Biochemist: The target is a BFN domain-containing protein from Oxalobacteraceae: MSYSIQSIVALRGVFPCELPDALEVVELKGGVEMIPLGTIAREFHGIPFLPLTDEGDVELPSALTQLCTQIAMRGDFAYIEAEVFGGAGTQAYVLFSGGKAGSPIVANDAINYALQLLGVRTGKDSDEFESVGLGRHRETDSWLTHSPSIQIIEP

The starting binder is a nanobody, numbered sequentially along its chain: EVQLVESGGGLVQPGGSLRLSCAASGYTFSSYNMGWYRQAPGKGREFVAAIDTDGDTLYADSVKGRFTISRDNSKNTVYLQMNSLRAEDTAVYYCAAWRPDSIQPSYWGQGTQVTVSS

Co-folded model of the target and the binder:
């Protein structure tokens, strides 16, 4: 089916206790955490929807870079995107190391590479995406308990 | 070993119909999402239709209302009913499979040619 994600991901312990407004941490499997950049978070922080995969931007938008660098992270983290329709589509990541954004990587398996770079390990029968449970929800807002996209539809 | 084998392709006139089949073997068919993709000469592969393990379907806008995907878990087979065919539907059609917790297909068929010509 469809899969759409826009999120920050890191190993447990990297995200600080205090986050900018409209952000929350969601626990994944395997000692990994995410900060979904859903409709409310994107609107609040001026973040474009899927800039690397949907819009084809070659650089991370400055609002997104500013958000990622303003968070007092305790280690490496990655920004990830995917837009997959019927199991085919585009993925991208940007690794942040030492507080600096790397170059965006757009590739079919970009999320697996990002997770590998963060230290995610797998068994022989699953990839990194599966092992951390990123398929549990198929859209960014679904990781958030209240489904904010419904609120956006109603003026 | 998972194998996907497409059949039912051929030559058909515009406005005609074809039914593609994809027979799967090797693993538990009912645990996989199934999809149809196509590739016309000189173009990239494009999504046509998908059906998940619960039977929910998704279609590309270009085929919505004309094509119907279905699955028969007792026969390990997914189907694509193609009605009101047009010249632009000419392509090699591929069957694909992936687990619900995967982002992309793990398995692909060899493809079957569909040609729509007057």
């Amino acid at each position: 089916m469809s899969y759409s994600i826009q999120s920050i991901v890191a190993l447990r312990g990297v995200f600080p206790c205090e986050l900018p407004d409209a952000l929350e941490v969601v626990e994944l499997k395997g000692g990994v955490e995410m900060i979904p950049l859903g409709t409310i978070a994107r609107e609040f922080h001026g973040i474009p929807f899927l800039p690397l995969t949907d819009e084809g931007d070659v650089e991370l938008p400055s609002a997104l870079t500013q958000l990622c660098t303003q968070i007092a992270m305790r280690g490496d983290f990655a920004y990830i995107e995917a837009e997959v329709f019927g199991g085919a589509g585009t993925q991208a990541y940007v690794l942040f190391s030492g507080g600096k954004a790397g170059s965006p990587i757009v590739a079919n398996d970009a999320i697996n590479y990002a997770l590998q770079l963060l230290g995610v390990r797998t068994g022989k029968d699953s990839d990194e995406f599966e092992s951390v449970g990123l398929g549990r929800h198929r859209e960014t807002d679904s990781w958030l308990t209240h489904s904010p996209s419904i609120q956006i539809i109603e003026p | 070993e998972v194998q996907l084998v497409e059949s039912g392709g051929g030559l058909v006139q515009p406005g005609g119909s074809l039914r593609l089949s994809c027979a799967a073997s090797g693993y538990t068919f009912s645990s996989y999402n199934m999809g149809w993709y196509r590739q016309a000469p000189g173009k990239g592969r494009e999504f046509v239709a998908a059906i998940d393990t619960d039977g929910d379907t998704l279609y590309a806008d270009s085929v919505k209302g004309r094509f119907t995907i279905s699955r028969d878990n007792s026969k390990n087979t997914v189907y694509l009913q193609m009605n009101s065919l047009r010249a632009e539907d000419t392509a090699v059609y591929y069957c694909a499979a992936w687990r619900p917790d995967s982002i992309q297909p793990s398995y692909w068929g060899q493809g079957t040619q569909v040609t729509v010509s007057s």

Where do they meet?

Structural biologist: Binder CDR2 lies against target Met1, while framework residues and CDR3 cover the target loop at Gly86 and Gly87. CDR3 also reaches a largely hydrophobic target patch of Tyr3, Val84, Gln91 and Phe129, near acidic Glu130. Every structure and outcome here is computed, and none comes from an assay. Each binder mutant is compared with its parent, the best design so far.

Biochemist: Weaker or stronger: the binder with N33W?

Structural biologist: Weaker, by prediction. Asn33 in CDR1 only grazes target Met1, and the mutant has no reliable pose. The indole may be too bulky there.

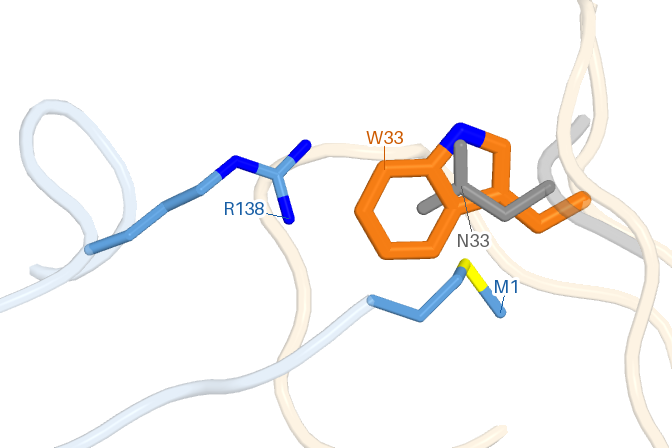
N33W near target Met1 and Arg138, with the old side chain gray, the new one orange and target residues blue. These views use one predicted model apiece and draw its polar contacts as dashes; the text goes by what most predictions agree on, which may be fewer bonds.

Biochemist: Could I103G give a tighter hold?

Structural biologist: No, a far looser predicted hold. Ile103 in CDR3 rests against target Tyr3, Val84, Gln91 and Phe129. Glycine has no side chain to bury, which probably explains why no convincing pose emerges.

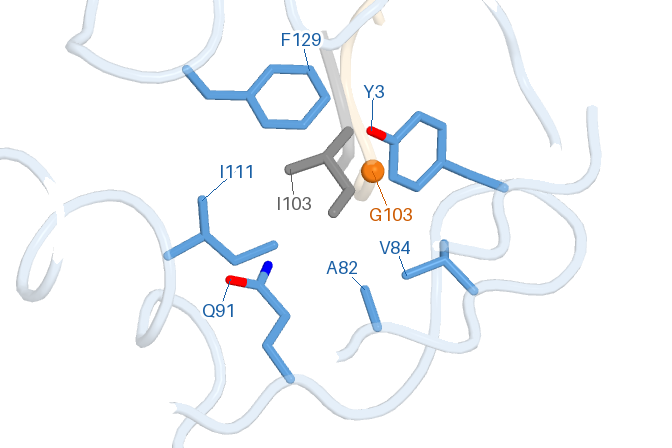
I103G laid onto the parent's pose, with target Tyr3, Val84, Gln91 and Phe129.

Biochemist: Does I51V+Y59W lose affinity?

Structural biologist: No, computed affinity is about the same. These CDR2 positions merely brush target Met1 and Phe85 respectively, before and after. The parent stays.

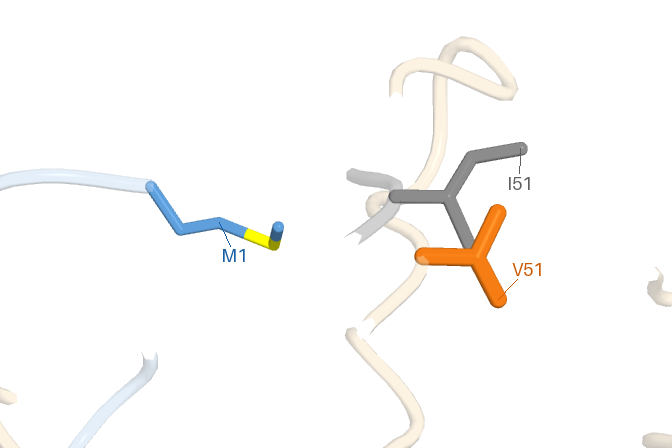
I51V beside target Met1.

Biochemist: Would A50I+I103V hurt the binder's grip?

Structural biologist: Yes, it is expected to weaken binding, and the pose is uncertain. Isoleucine might crowd target Met1, which Ala50 in CDR2 touches, or valine might underfill the hydrophobic patch. Either could be responsible.

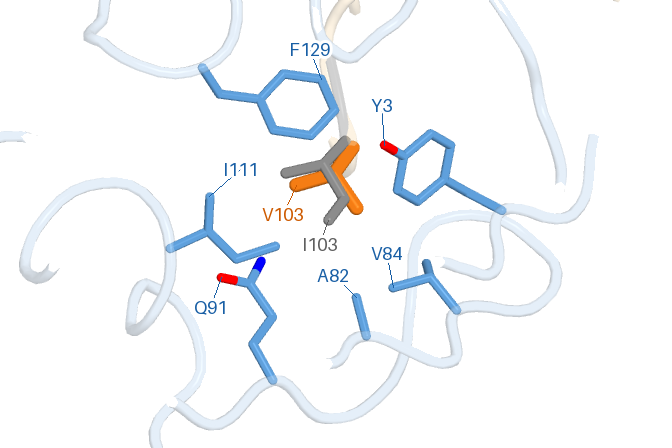
I103V among target Tyr3, Val84, Gln91 and Phe129.

Biochemist: Would L58N+Q104L bind less well than the parent?

Structural biologist: Yes, less well in the prediction, with no dependable pose. Leu58 in CDR2 lies against target Met1 and Phe85, and Gln104 in CDR3 hydrogen-bonds to target Gln91. The pair makes a greasy contact polar and removes a hydrogen-bonding group, both plausible costs.

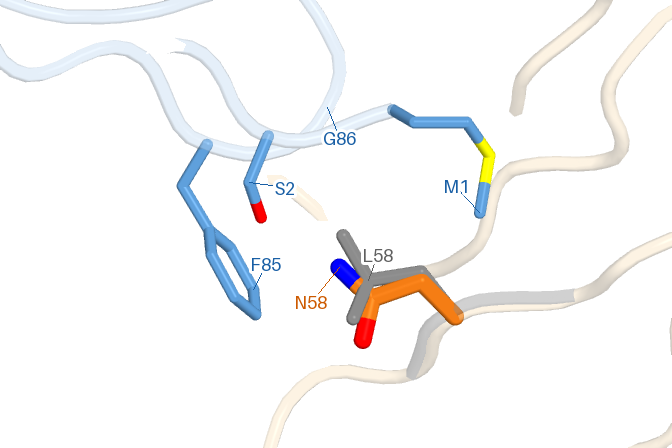
L58N laid onto the parent's pose, near target Met1, Phe85 and Gly86.

Biochemist: Which better describes L58F+P100G+S102D: a stronger binder or a weaker one?

Structural biologist: A weaker one, as modelled, and its placement is unclear. In the parent's CDR3, the Pro100 backbone hydrogen-bonds to target Arg138, and Ser102 to target Glu130. Glycine may loosen the loop and aspartate may repel Glu130, but their effects cannot be separated from the phenylalanine's.

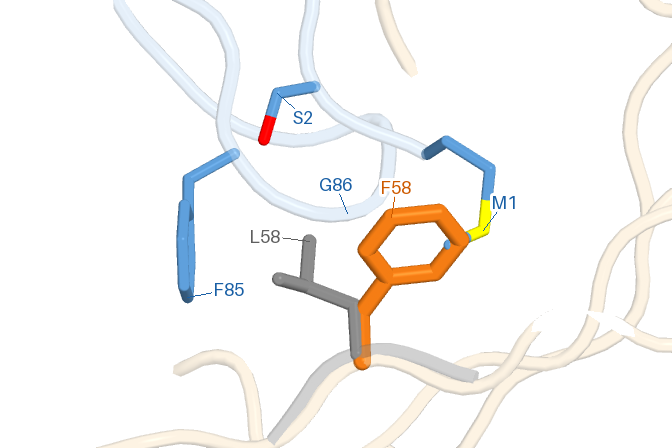
L58F laid onto the parent's pose, near target Met1, Phe85 and Gly86.

Biochemist: Is L58Y+D101N+S102A weaker or stronger?

Structural biologist: Far stronger by prediction, so it becomes the parent. Tyr58 keeps leucine's contacts, adds target Gly86 and hydrogen-bonds to the target Met1 backbone. Asn101 removes a negative charge near target Glu130, while Ala102 trades a hydrogen bond to that glutamate for packing. Elsewhere, binder Trp98 gains contact with Met1, and binder Tyr37 loses its bond to the Gly86 backbone. Any of the substitutions could contribute.

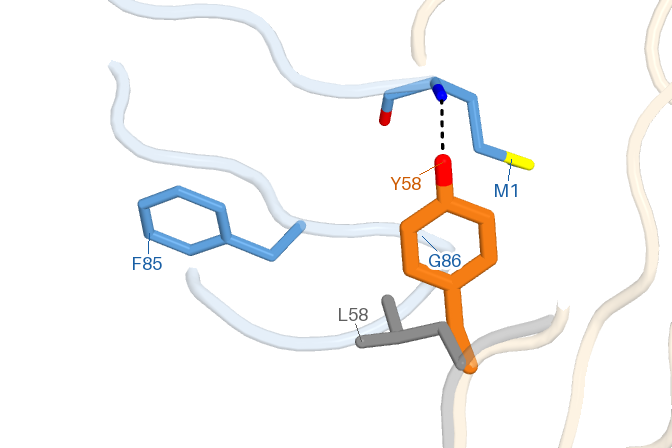
L58Y with target Met1, Phe85 and Gly86, the old binder laid onto the new pose.

Biochemist: Could Y58I tighten the hold?

Structural biologist: No, the computed hold is far looser. Isoleucine still touches target Met1 and Phe85 but loses the backbone hydrogen bond and the Gly86 contact. Binder Tyr37 regains its bond, yet that seems poor compensation for the tyrosine.

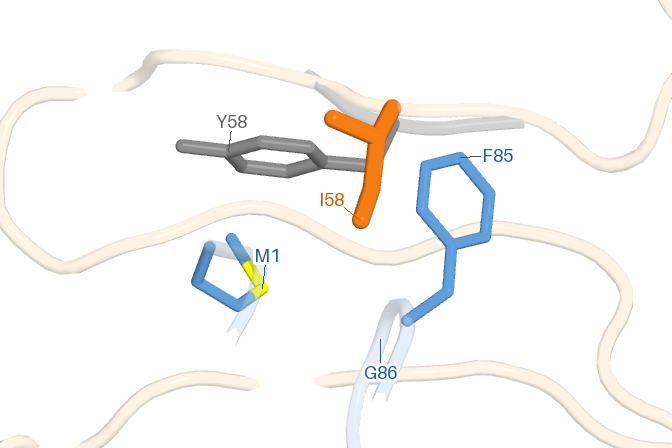
Y58I with target Met1, Phe85 and Gly86, the old binder laid onto the new pose.

Biochemist: Does N33F cost affinity?

Structural biologist: Yes, predicted affinity falls. Asn33 now sits against target Met1, whereas phenylalanine finds no lasting contact. The pose shifts: binder Tyr37 and Arg45 engage the target's glycine loop, and binder Tyr58 loses its hydrogen bond. The ring apparently does not fit the original arrangement.

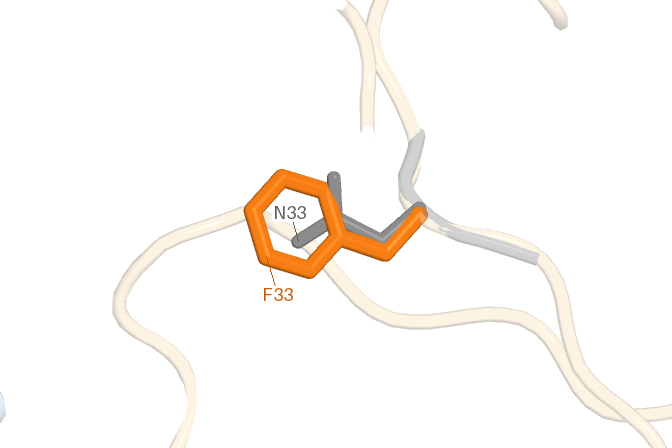
N33F, the old binder laid onto the new pose, with no target residue close enough to draw.

Biochemist: Would I103L hurt the grip?

Structural biologist: No, it is predicted to improve it, and this becomes the parent. In the outgoing parent, isoleucine contacts target Tyr3 and Phe129; leucine also reaches Val84 and Gln91. Branching farther from the backbone may suit the patch, though isoleucine makes those same contacts in the starting design, so they are only a partial explanation.

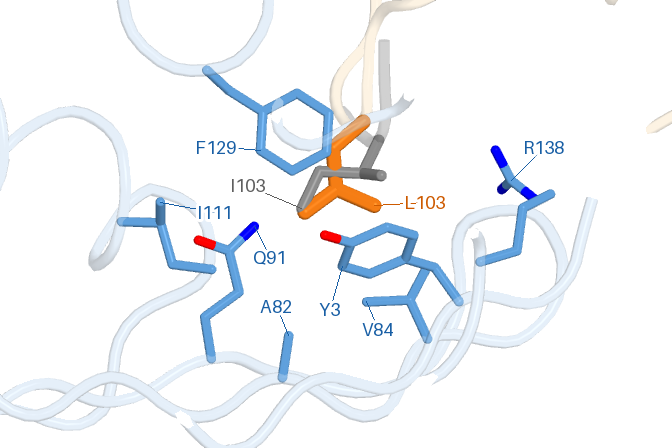
I103L among target Tyr3, Val84, Gln91 and Phe129.

Biochemist: Would Y58F+N101S+A102M bind less well?

Structural biologist: Yes, far less well in the model. Phe58 still touches target Met1 but lacks the hydroxyl and the hydrogen bond. Met102 contacts target Asn108 instead of Glu130, and Ser101 bonds to target Gln91, Asn112 and Asp127, suggesting a rearranged CDR3. New hydrogen bonds need not mean a better interface.

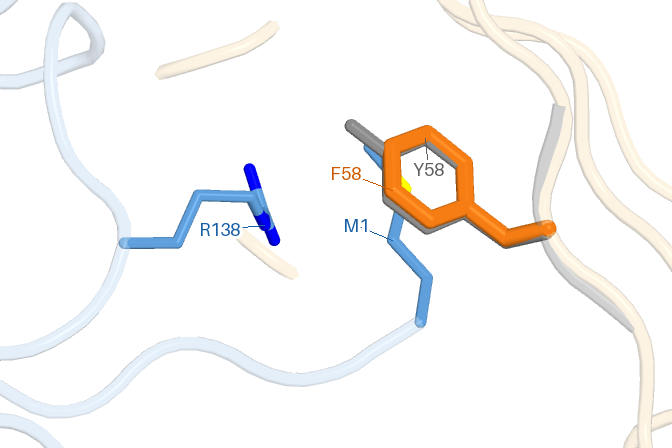
Y58F with target Met1 and Arg138, the old binder laid onto the new pose.

Biochemist: Is N33L better described as a stronger binder or a weaker one?

Structural biologist: A much weaker one, by prediction. Asparagine's contact with target Met1 gives way to an unresolved pose. Leucine is similar in size, so polarity or shape may matter here as well as bulk.

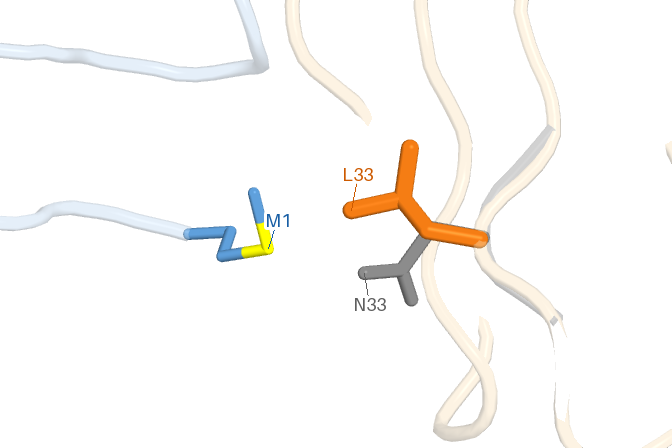
N33L beside target Met1.

Biochemist: Weaker or stronger with Y58H?

Structural biologist: Weaker, as computed. Histidine keeps the packing against target Met1 and Gly86 but not the backbone hydrogen bond, probably because it cannot reach as far as tyrosine's hydroxyl.

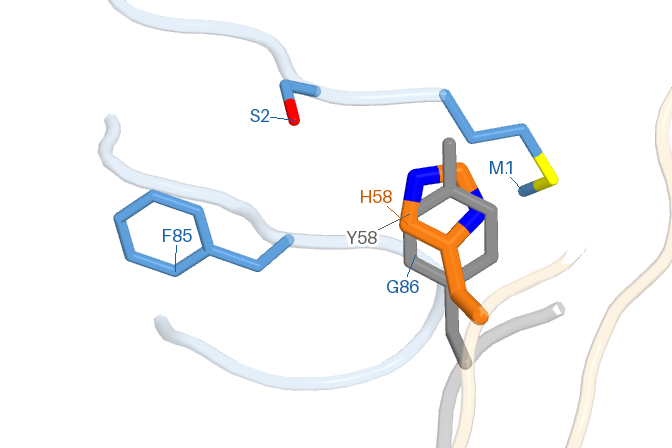
Y58H near target Met1, Phe85 and Gly86.

Biochemist: Could N33V+N101K+L103I give a tighter hold?

Structural biologist: No, a looser one is expected. The pose shifts, with Val33 touching target Pro155 instead of Met1, and binder Ala50 also leaving Met1. Lys101 meets target Gly135 without pairing with Glu130, while Ile103 still occupies the patch. The shift resembles that with N33F, hinting at position 33 without proving it.

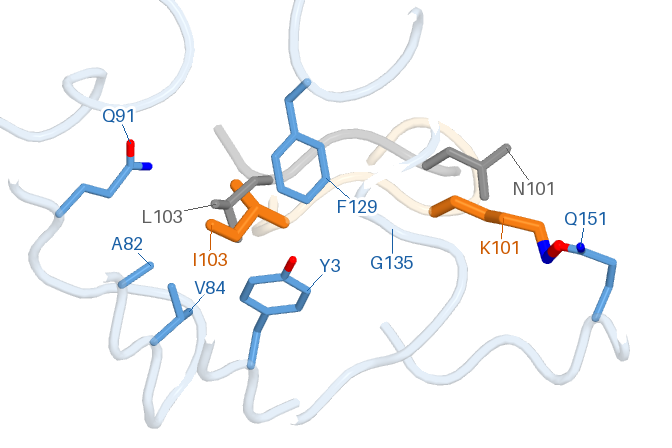
L103I and N101K, with target Tyr3, Val84, Gln91, Phe129 and Gly135.

Biochemist: Does L103Y lose affinity?

Structural biologist: Yes, the predicted loss is large, and no trustworthy pose remains. Leucine fits among target Tyr3, Val84, Gln91 and Phe129, where a long ring with a polar tip is probably too much.

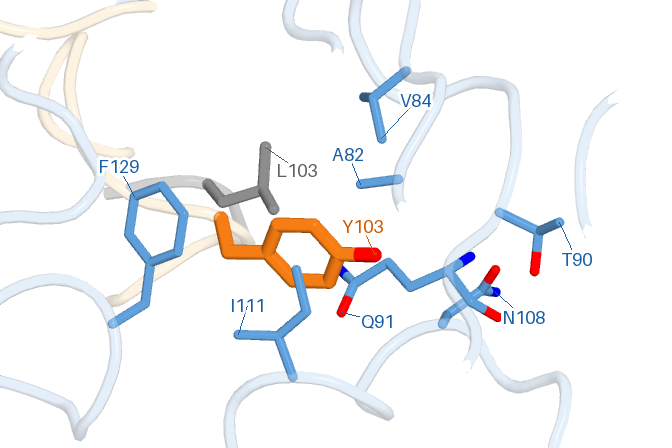
L103Y laid onto the parent's pose, among target Val84, Gln91, Ile111 and Phe129.

Biochemist: Would Y58G+N101D+Q104N hurt the grip?

Structural biologist: Yes, modelled binding is far weaker. Gly58 gives up target Met1 entirely, and Asp101 puts negative charge back beside target Glu130. Gln104 rests on target Asp109, whereas Asn104 only skims that area. The lost tyrosine and the repulsion are plausible causes, though neither is isolated here.

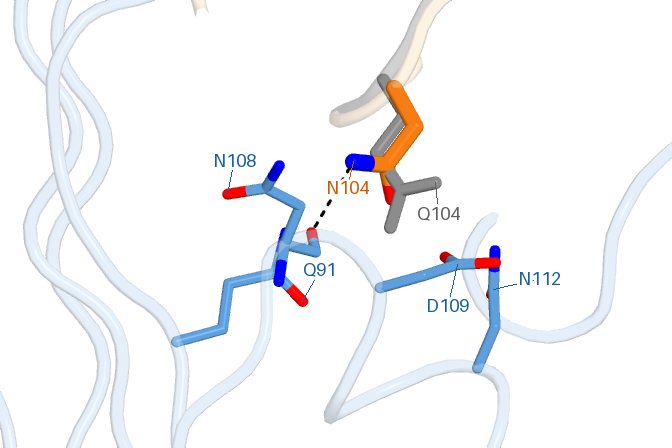
Q104N near target Gln91, Asn108, Asp109 and Asn112.

Biochemist: Would M34E+Q104N bind less well than the parent?

Structural biologist: No, it is predicted to bind better, and it is carried forward. Asn104 exchanges the contact with target Asp109 for hydrogen bonds to target Gln91 and the Asn108 backbone. Position 34 in CDR1 makes no steady target contact as either residue. The shorter amide offers the visible explanation, but it forms no such bonds in the previous mutant, and an indirect effect of Glu34 remains possible.

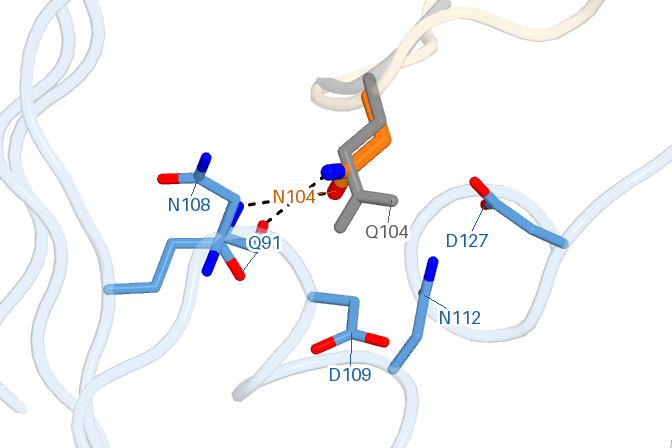
Q104N near target Gln91, Asn108, Asp109, Asn112 and Asp127.

Biochemist: Which design is best overall?

Structural biologist: That last one, M34E+L58Y+D101N+S102A+I103L+Q104N relative to the start. Its predicted binding is far better, and its interface is modelled with confidence. The sequence is: EVQLVESGGGLVQPGGSLRLSCAASGYTFSSYNEGWYRQAPGKGREFVAAIDTDGDTYYADSVKGRFTISRDNSKNTVYLQMNSLRAEDTAVYYCAAWRPNALNPSYWGQGTQVTVSS

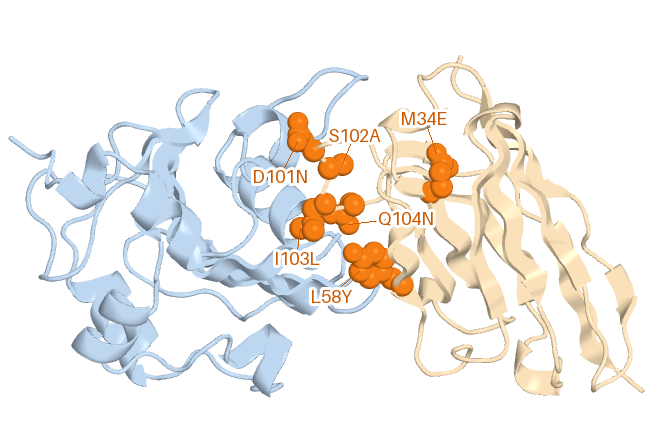
The final complex, with the target pale blue, the binder pale orange and side chains that differ from the start as orange spheres.

Biochemist: So what does this target want from a binder?

Structural biologist: The predictions favor two anchors. One is binder Tyr58, which packs against target Met1 and Gly86 and hydrogen-bonds to the Met1 backbone. Binder Asn33, Ala50, Asp52 and Trp98 also surround Met1, while Phe47 covers the target's glycine loop. The other is binder Leu103, a medium-sized aliphatic side chain against target Tyr3, Val84, Gln91 and Phe129.

Near target Glu130, they favor neutral Asn101 and small Ala102 on the binder, whose Arg99 forms a salt bridge to that glutamate in the final design. Binder Asn104 supplies hydrogen bonds to target Gln91 and Asn108, although these three substitutions are supported only in combinations.

They argue against hydrophobic replacements for binder Asn33, losing Tyr58, and glycine or tyrosine at 103, and more tentatively against acidic side chains at 101 or 102, beside the target's Glu130.